Biochemist: An aspartate on a helix of the target, a DUF4254 domain-containing protein, sits among side chains from every CDR of this nanobody.

The target sequence is: MESLVNYGHETDDEIVKRHMHRELHTWISHLDAMNVEADQLAKIVTHRIGDKELRNALLDDINENINLLNEFYTYRNLFNNVRECDETECDQFYIQKHDFIFEKYVACVSQNQAIKNSVYKKLLV

The starting nanobody is: QLQLVESGGGLVQAGGSMRLSCAASRNISELSVGWHRQAPGKQRELVAKIVSGVTIYADSVKGRFTISRDNTKNTVYLQMNSLKVEDTAVYYCAAYDSEEARRYWGQGTQVTVSS

Predicted structure:
């Protein structure tokens, strides 16, 4: 049955899209975990430090990350509709969008780490 | 019920310096405050944020921009040095109040860097 050959075959384009989907899932999961951690740190800051500015910064970071997650969900929905794209230019659009989303993810992780480092400095005194 | 008013923008030559100010209508000492910018055709991005004495900068401005705050004047500053054409944008002051779960924005000030 010819479907065995066609069924198991993935093009390079299909492999790339599968990896892009896995990356996006990983970034979403990581942002979710970062928000859970930031919420816990906000409670620690309140209880052990009493620094309202730092607590507020952690809650601000959570709010910004939720907004970013919503952008990732929108991109995921758009990406899942890639069947409407049958041209090389459409593939380039999704690759460029994916790179843009990745840069936002990296910036988010960096900002979160900087805030957490401020928490750690205050706890270690 | 927080008003933010930016000032200090304008035209500057590449390599020049400019200082932006953001006057707040009430005490902001416990708020998360910072500067964002939006270049034509681009999304708004974080430029700098000040958090409990720790400063956070976008990679593109590190070493050139300095954020500071004067709580007695309810004012946030952005000192911009070694300006590049790529720094051309509308700059917005922002503050987040977690008790209100609300972000406040100024109206923005235009910064234009000419070569």
């Amino acid at each position: 049955m010819e479907s065995l050959v066609n069924y198991g075959h993935e093009t390079d384009d299909e492999i790339v899209k599968r990896h892009m989907h896995r990356e996006l899932h990983t970034w979403i999961s990581h942002l979710d975990a970062m928000n859970v951690e930031a919420d816990q740190l906000a409670k620690i800051v309140t209880h052990r430090i009493g620094d309202k500015e730092l607590r507020n910064a952690l809650l601000d970071d959570i709010n910004e990350n939720i907004n970013l997650l919503n952008e990732f969900y929108t991109y995921r929905n758009l990406f899942n509709n890639v069947r409407e794209c049958d041209e090389t230019e459409c593939d380039q659009f999704y690759i460029q969008k994916h790179d843009f989303i990745f840069e936002k993810y990296v910036a988010c992780v960096s900002q979160n780490q900087a805030i957490k480092n401020s928490v750690y400095k205050k706890l270690l005194v | 019920q927080l008003q933010l008013v930016e000032s200090g923008g304008g035209l500057v030559q590449a390599g020049g310096s400019m200082r932006l100010s953001c006057a707040a209508s009430r005490n902001i000492s416990e708020l998360s405050v910072g500067w964002h910018r939006q270049a034509p055709g681009k999304q708004r991005e974080l430029v700098a944020k000040i958090v409990s004495g720790v400063t956070i900068y976008a990679d593109s401005v590190k070493g050139r921009f300095t954020i500071s705050r004067d709580n007695t004047k309810n004012t946030v500053y952005l000192q911009m040095n070694s300006l590049k054409v790529e720094d051309t944008a509308v700059y917005y002051c922002a503050a987040y109040d977690s008790e209100e779960a609300r972000r406040y924005w100024g109206q923005g000030t235009q910064v234009t860097v000419s070569s």

How should I read the comparisons?

Structural biologist: Every structure and outcome here is computed, not measured. Numbering runs sequentially along each chain, without an antibody scheme. Your aspartate is target Asp60, contacted by binder Ser32, Lys49, Tyr96 and Arg103. Each candidate is built on the current lead and compared with it.

Biochemist: Is binding preserved, improved or reduced following L31S+D97Q?

Structural biologist: Greatly reduced, by prediction, so the start remains the current lead. Binder Leu31 in CDR1 and Asp97 in CDR3 only graze the target, yet the candidate cannot be placed reliably. The contacts don't explain this; perhaps either residue supports its loop's shape.

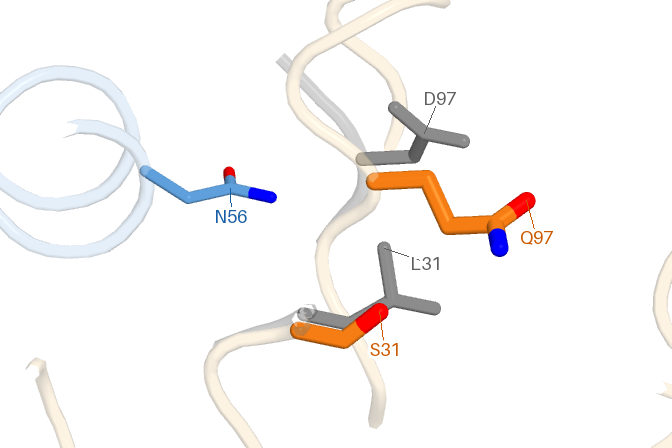
L31S+D97Q overlaid on the earlier pose near target Asn56, with old side chains gray, new ones orange and target residues blue. Throughout, dashed lines are the polar contacts of just the one model drawn; the text counts only contacts that most of the models share.

Biochemist: Would you label S98A+E99D a gain, a loss or neutral?

Structural biologist: A predicted gain, and it becomes the current lead. In CDR3, Ala98 gives up serine's hydrogen bonding to target Asn56 but still rests against Asn56 and Leu59. Binder Asp99 forms salt bridges with target Lys52 and Arg55, where glutamate had no lasting contact, and binder Glu30 also pairs with Lys52. The charge pairing may help, though neither edit is isolated.

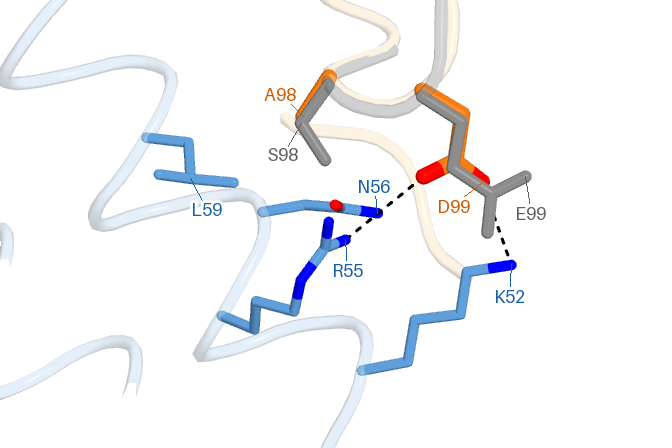
S98A+E99D with target Lys52, Arg55, Asn56 and Leu59.

Biochemist: Is the R103G candidate a weaker or stronger partner?

Structural biologist: Weaker, the prediction says. Arg103 in CDR3 forms salt bridges with target Asp60 and Glu64 and a hydrogen bond to Asn63. Glycine has no side chain to reach this acidic patch.

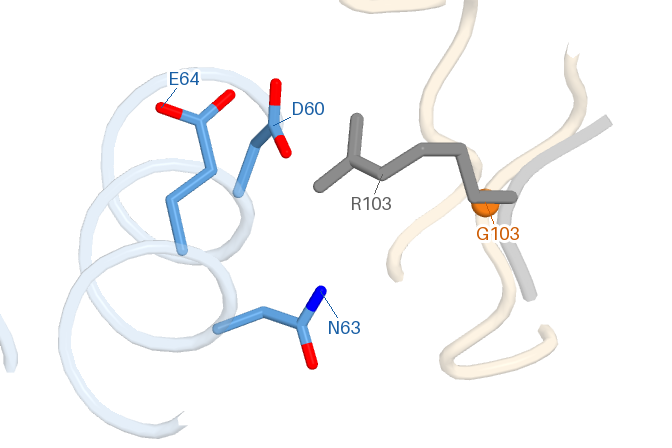
R103G with target Asp60, Asn63 and Glu64.

Biochemist: Does S29H+I56S weaken or strengthen the grip?

Structural biologist: It weakens the modelled grip. CDR1 position 29 only brushes target Glu53 either way. In CDR2, Ile56 lies against target Gln111 and Ala114, whereas serine scarcely reaches Ala114, and binder Lys49 loses a salt bridge to target Glu64. Lost packing is a plausible cause.

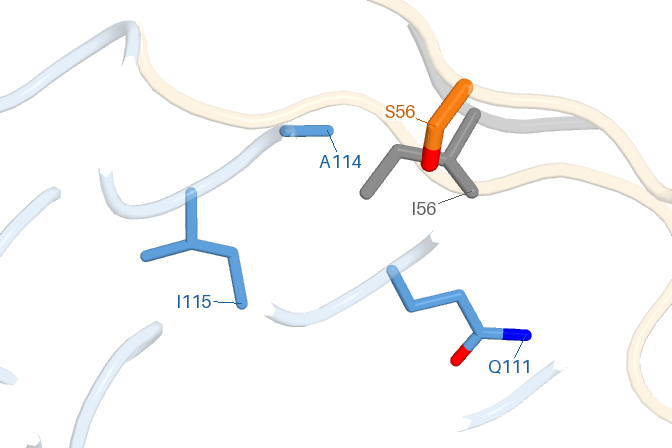
I56S with target Gln111, Ala114 and Ile115.

Biochemist: Is Y96N+A98N likely to be harmful?

Structural biologist: Yes, severely so in the prediction, with no dependable placement. Binder Tyr96 had covered target Asp60 and Asn63, and Ala98 had met target Asn56 and Leu59. Polar asparagines may replace that packing poorly.

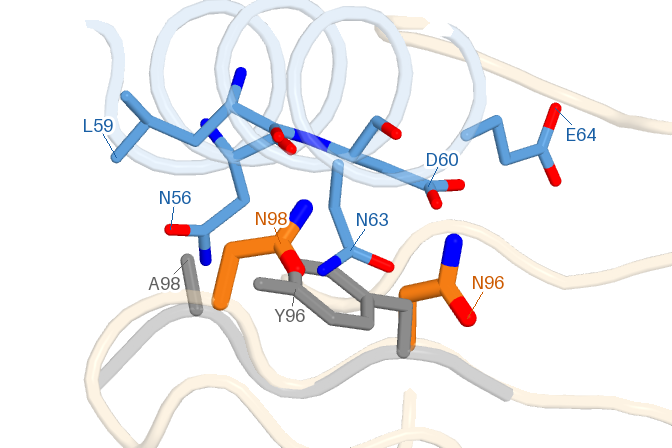
Y96N+A98N overlaid on the earlier pose near target Asn56, Leu59, Asp60 and Asn63.

Biochemist: S52T+Y96M: good idea or bad?

Structural biologist: Bad; predicted binding drops sharply, and no convincing complex emerges. Ser52 in CDR2 had hydrogen-bonded to target Asp51 and Glu53 and nestled against Leu54. Threonine adds a branch there while methionine removes the ring at 96, and either could be responsible.

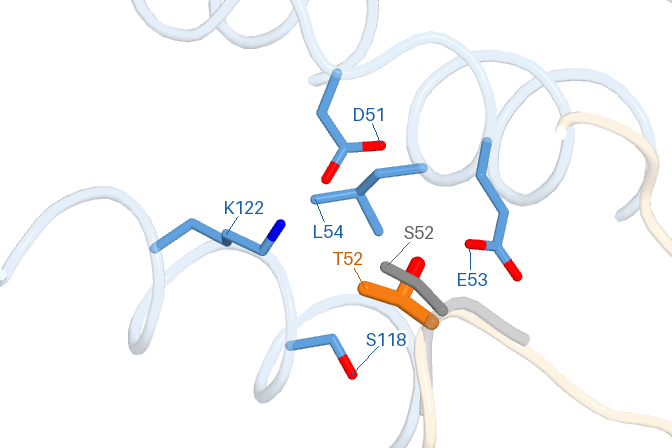
S52T with target Asp51, Glu53 and Leu54.

Biochemist: Is binding preserved, improved or reduced with Y96N alone?

Structural biologist: Greatly reduced, as computed, again without a trustworthy pose. This edit suffices by itself, suggesting that a small amide cannot replace the ring over target Asp60 and Asn63.

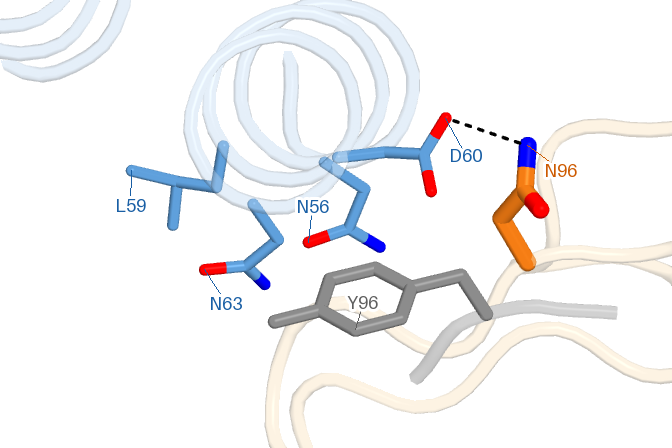
Y96N with target Asn56, Leu59, Asp60 and Asn63.

Biochemist: Gain, loss or neutral for Y96F?

Structural biologist: A computed gain, carried forward in the current lead. Binder Phe96 keeps the packing on target Asp60 and Asn63, adds Leu59 and makes a backbone hydrogen bond to Asn56, although CDR2 loses contacts with target Asp51 and Ala114. The ring seems to be what counts, and without its hydroxyl it may settle better beside the leucine.

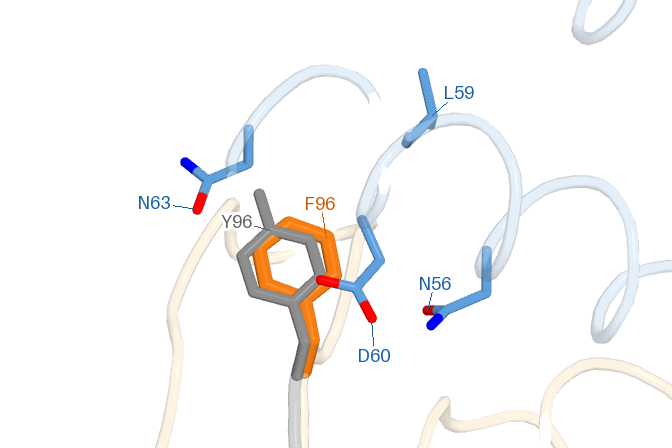
Y96F with target Asn56, Leu59, Asp60 and Asn63.

Biochemist: Does D99E+R103Q make a weaker or stronger partner?

Structural biologist: Much weaker, by prediction. Binder position 99 switches its salt bridge from target Arg55 to Lys52. Neutral Gln103 loses arginine's bridges to target Asp60 and Glu64 and only skims Asn63. That echoes R103G, though both edits may contribute.

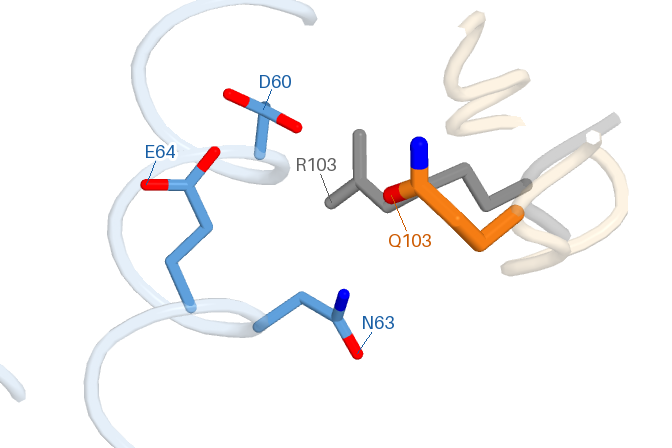
R103Q with target Asp60, Asn63 and Glu64.

Biochemist: Does E30W+L31Y loosen or tighten the grip?

Structural biologist: Neither; the predicted grip is essentially unchanged, and the current lead stays. In CDR1, Trp30 leans on target Lys52 as glutamate did and adds a backbone hydrogen bond to Asn56, while Tyr31 loses leucine's faint contacts.

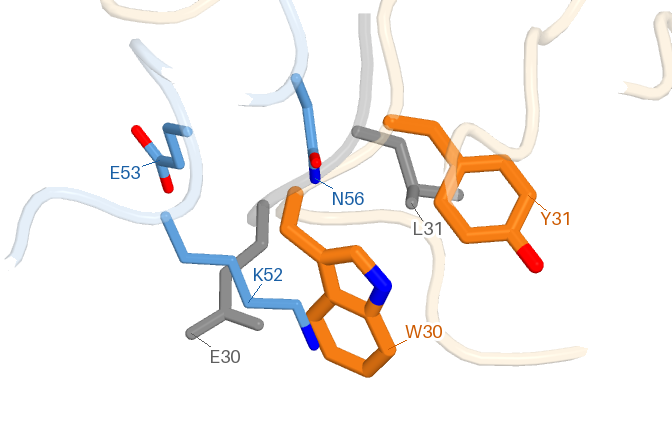
E30W+L31Y with target Lys52, Glu53 and Asn56.

Biochemist: Is S32N+V51I likely to hurt binding?

Structural biologist: Yes, a large loss is expected. Ser32 in CDR1 hydrogen-bonds to target Asn56 and Asp60, whereas asparagine merely presses against Asn56 and Ala57. In CDR2, Ile51 keeps valine's contacts with target Ala57 and Ile115. The lost hydrogen bonds are the likelier cause, but the edits aren't separated.

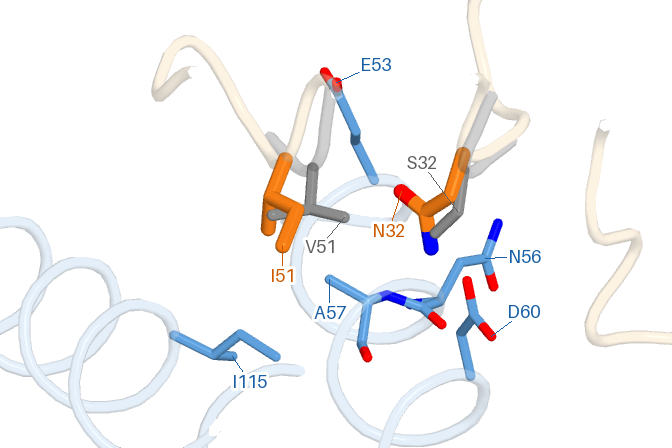
S32N+V51I with target Asn56, Ala57, Asp60 and Ile115.

Biochemist: R103Y: good or bad for binding?

Structural biologist: Bad; computed binding falls steeply. Binder Tyr103 hydrogen-bonds to target Asp60 and Glu64 but cannot form salt bridges. Taken with glycine and glutamine, this suggests the patch needs a positive charge.

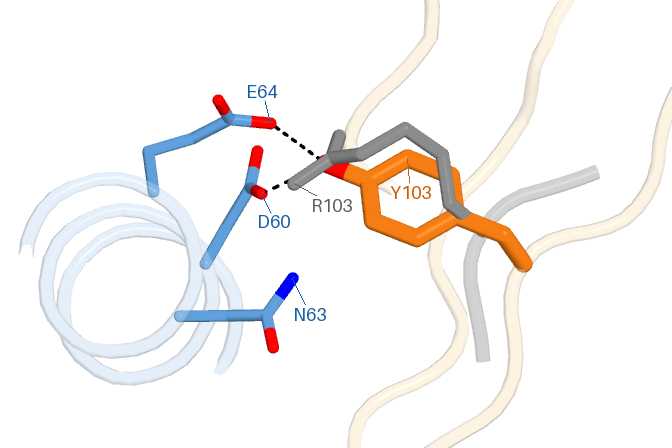
R103Y with target Asp60, Asn63 and Glu64.

Biochemist: Does L31F+S52K preserve, improve or reduce binding?

Structural biologist: It reduces predicted binding. Binder Phe31 finds no stable contact. The new lysine forms a salt bridge with target Asp51 but loses serine's contact with Leu54 and approaches target Lys122, so repulsion may offset the pairing.

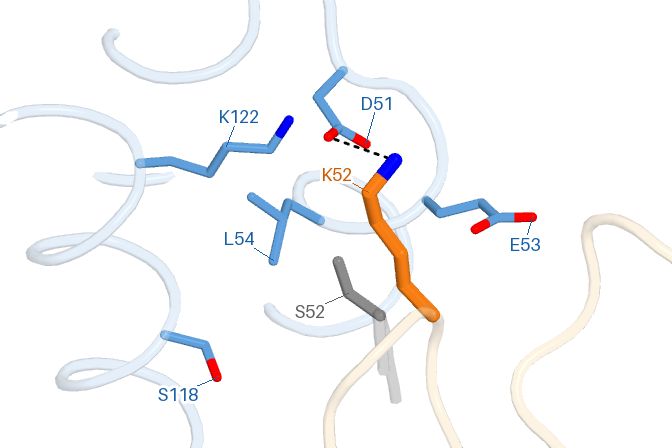
S52K with target Asp51, Glu53, Leu54 and Lys122.

Biochemist: Is S32N+S52R a gain, a loss or neutral?

Structural biologist: A large predicted loss, with no reliable arrangement to inspect. Larger residues replace the binder serines facing target Asp60 and Leu54, so crowding at either is possible.

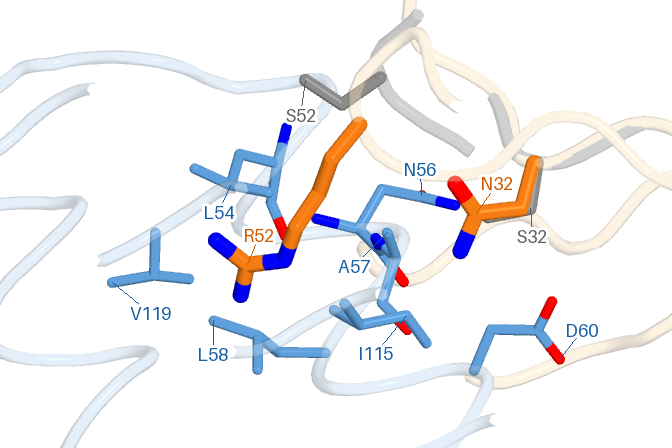
S32N+S52R overlaid on the earlier pose near target Leu54, Asn56, Ala57 and Asp60.

Biochemist: And S52R alone, weaker or stronger?

Structural biologist: Far weaker, as modelled, and its placement is again uncertain. Arginine does this without help from S32N, perhaps because it is too long for serine's spot against target Glu53 and Leu54.

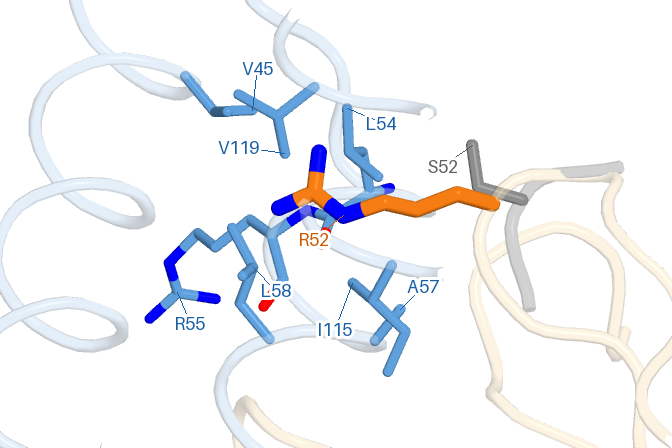
S52R overlaid on the earlier pose near target Leu54, Leu58, Ile115 and Val119.

Biochemist: What does S52G+D99K do to the grip?

Structural biologist: It weakens the predicted grip greatly, leaving no credible pose. Glycine removes the side chain beside target Leu54 and may loosen CDR2, while lysine reverses the charge that paired with target Arg55. I can't apportion the effect.

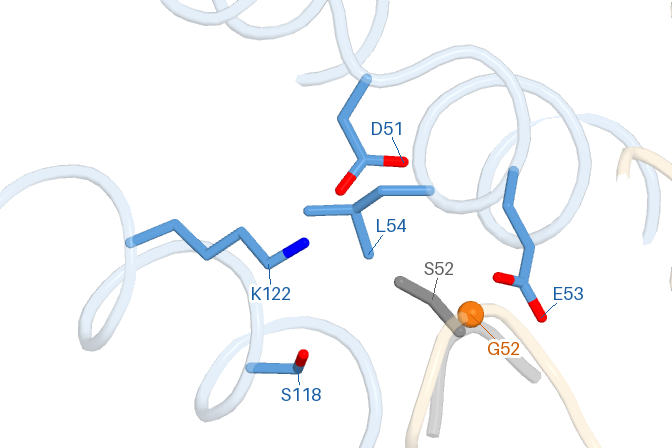
S52G overlaid on the earlier pose near target Asp51, Glu53 and Leu54.

Biochemist: Is S32K+S52F likely to be harmful?

Structural biologist: Yes, very harmful by prediction, and the nanobody finds no settled position. Bulky side chains again replace both binder serines. Lysine might in principle pair with target Asp60, but there may be no room.

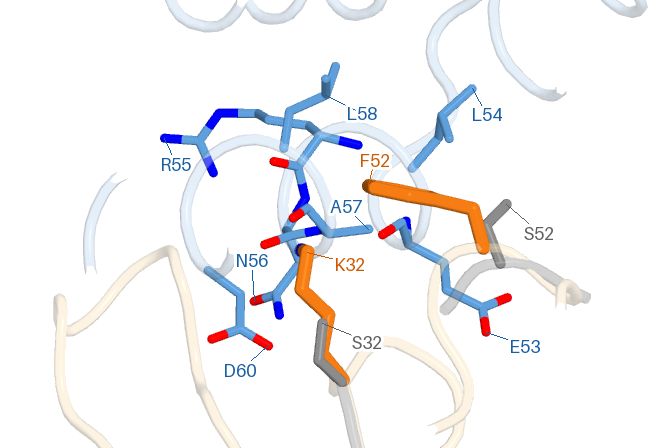
S32K+S52F overlaid on the earlier pose near target Glu53, Leu54, Asn56 and Asp60.

Biochemist: E30W+G53D: good idea or bad?

Structural biologist: Good; predicted affinity rises, making this the current lead. Binder Trp30 lies against target Lys52 and Asn56. In CDR2, where glycine hardly met the target, Asp53 hydrogen-bonds to target Ser118, and neighboring Val54 reaches target Ala114. E30W made little difference alongside L31Y, which hints at a role for Asp53, but neither edit appears alone.

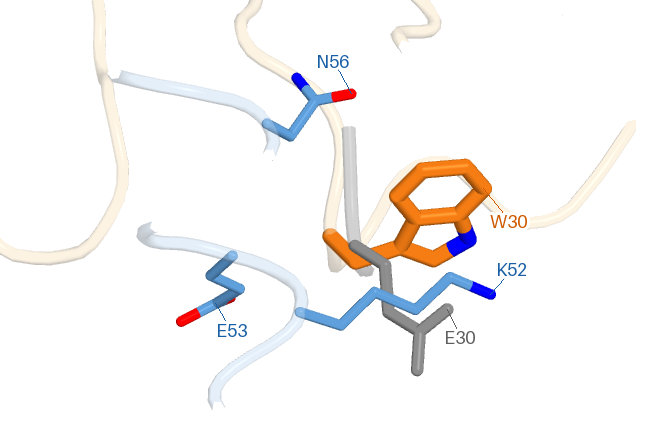
E30W with target Lys52, Glu53 and Asn56.

Biochemist: Is binding preserved, improved or reduced following W30D+D53N?

Structural biologist: Reduced, in the prediction. Binder Asp30 makes a backbone hydrogen bond to target Asn56, but gives up tryptophan's packing and brings negative charge near target Glu53. Binder Asn53 loses the bond to target Ser118, and binder Ser32, Phe96 and Ala98 lose theirs to Asn56. Either edit could contribute.

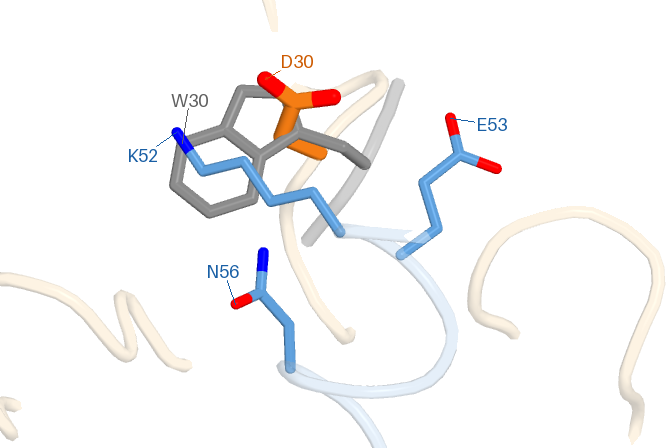
W30D with target Lys52, Glu53 and Asn56.

Biochemist: Which design ranks highest overall?

Structural biologist: The one carrying E30W+G53D+Y96F+S98A+E99D. It is predicted to bind far better than the start, with moderate confidence in its interface.

Its sequence is: QLQLVESGGGLVQAGGSMRLSCAASRNISWLSVGWHRQAPGKQRELVAKIVSDVTIYADSVKGRFTISRDNTKNTVYLQMNSLKVEDTAVYYCAAFDADEARRYWGQGTQVTVSS

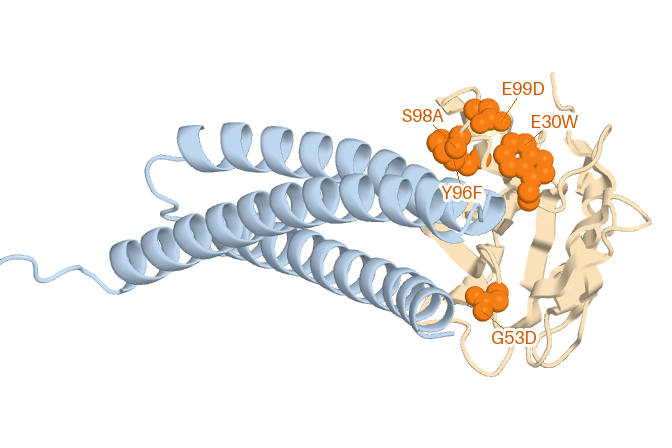
The final complex, with the target pale blue, the binder pale orange and side chains that differ from the start as orange spheres.

Biochemist: So what does this target want from a binder?

Structural biologist: The predictions most clearly favor arginine at binder position 103, against target Asp60 and Glu64, and an aromatic ring at 96, preferably phenylalanine, over target Leu59, Asp60 and Asn63. They also favor keeping the small serine at binder 52.

From combined edits, and so less certainly, they favor a hydrogen-bonding serine at binder 32, tryptophan at 30, isoleucine at 56 and alanine at 98 for packing, and aspartates at 53 and 99, facing target Ser118 and Arg55. They argue against removing the binder's charge at 103 or its ring at 96, adding bulk at 32 or 52, and, more tentatively, placing like charges together across the interface.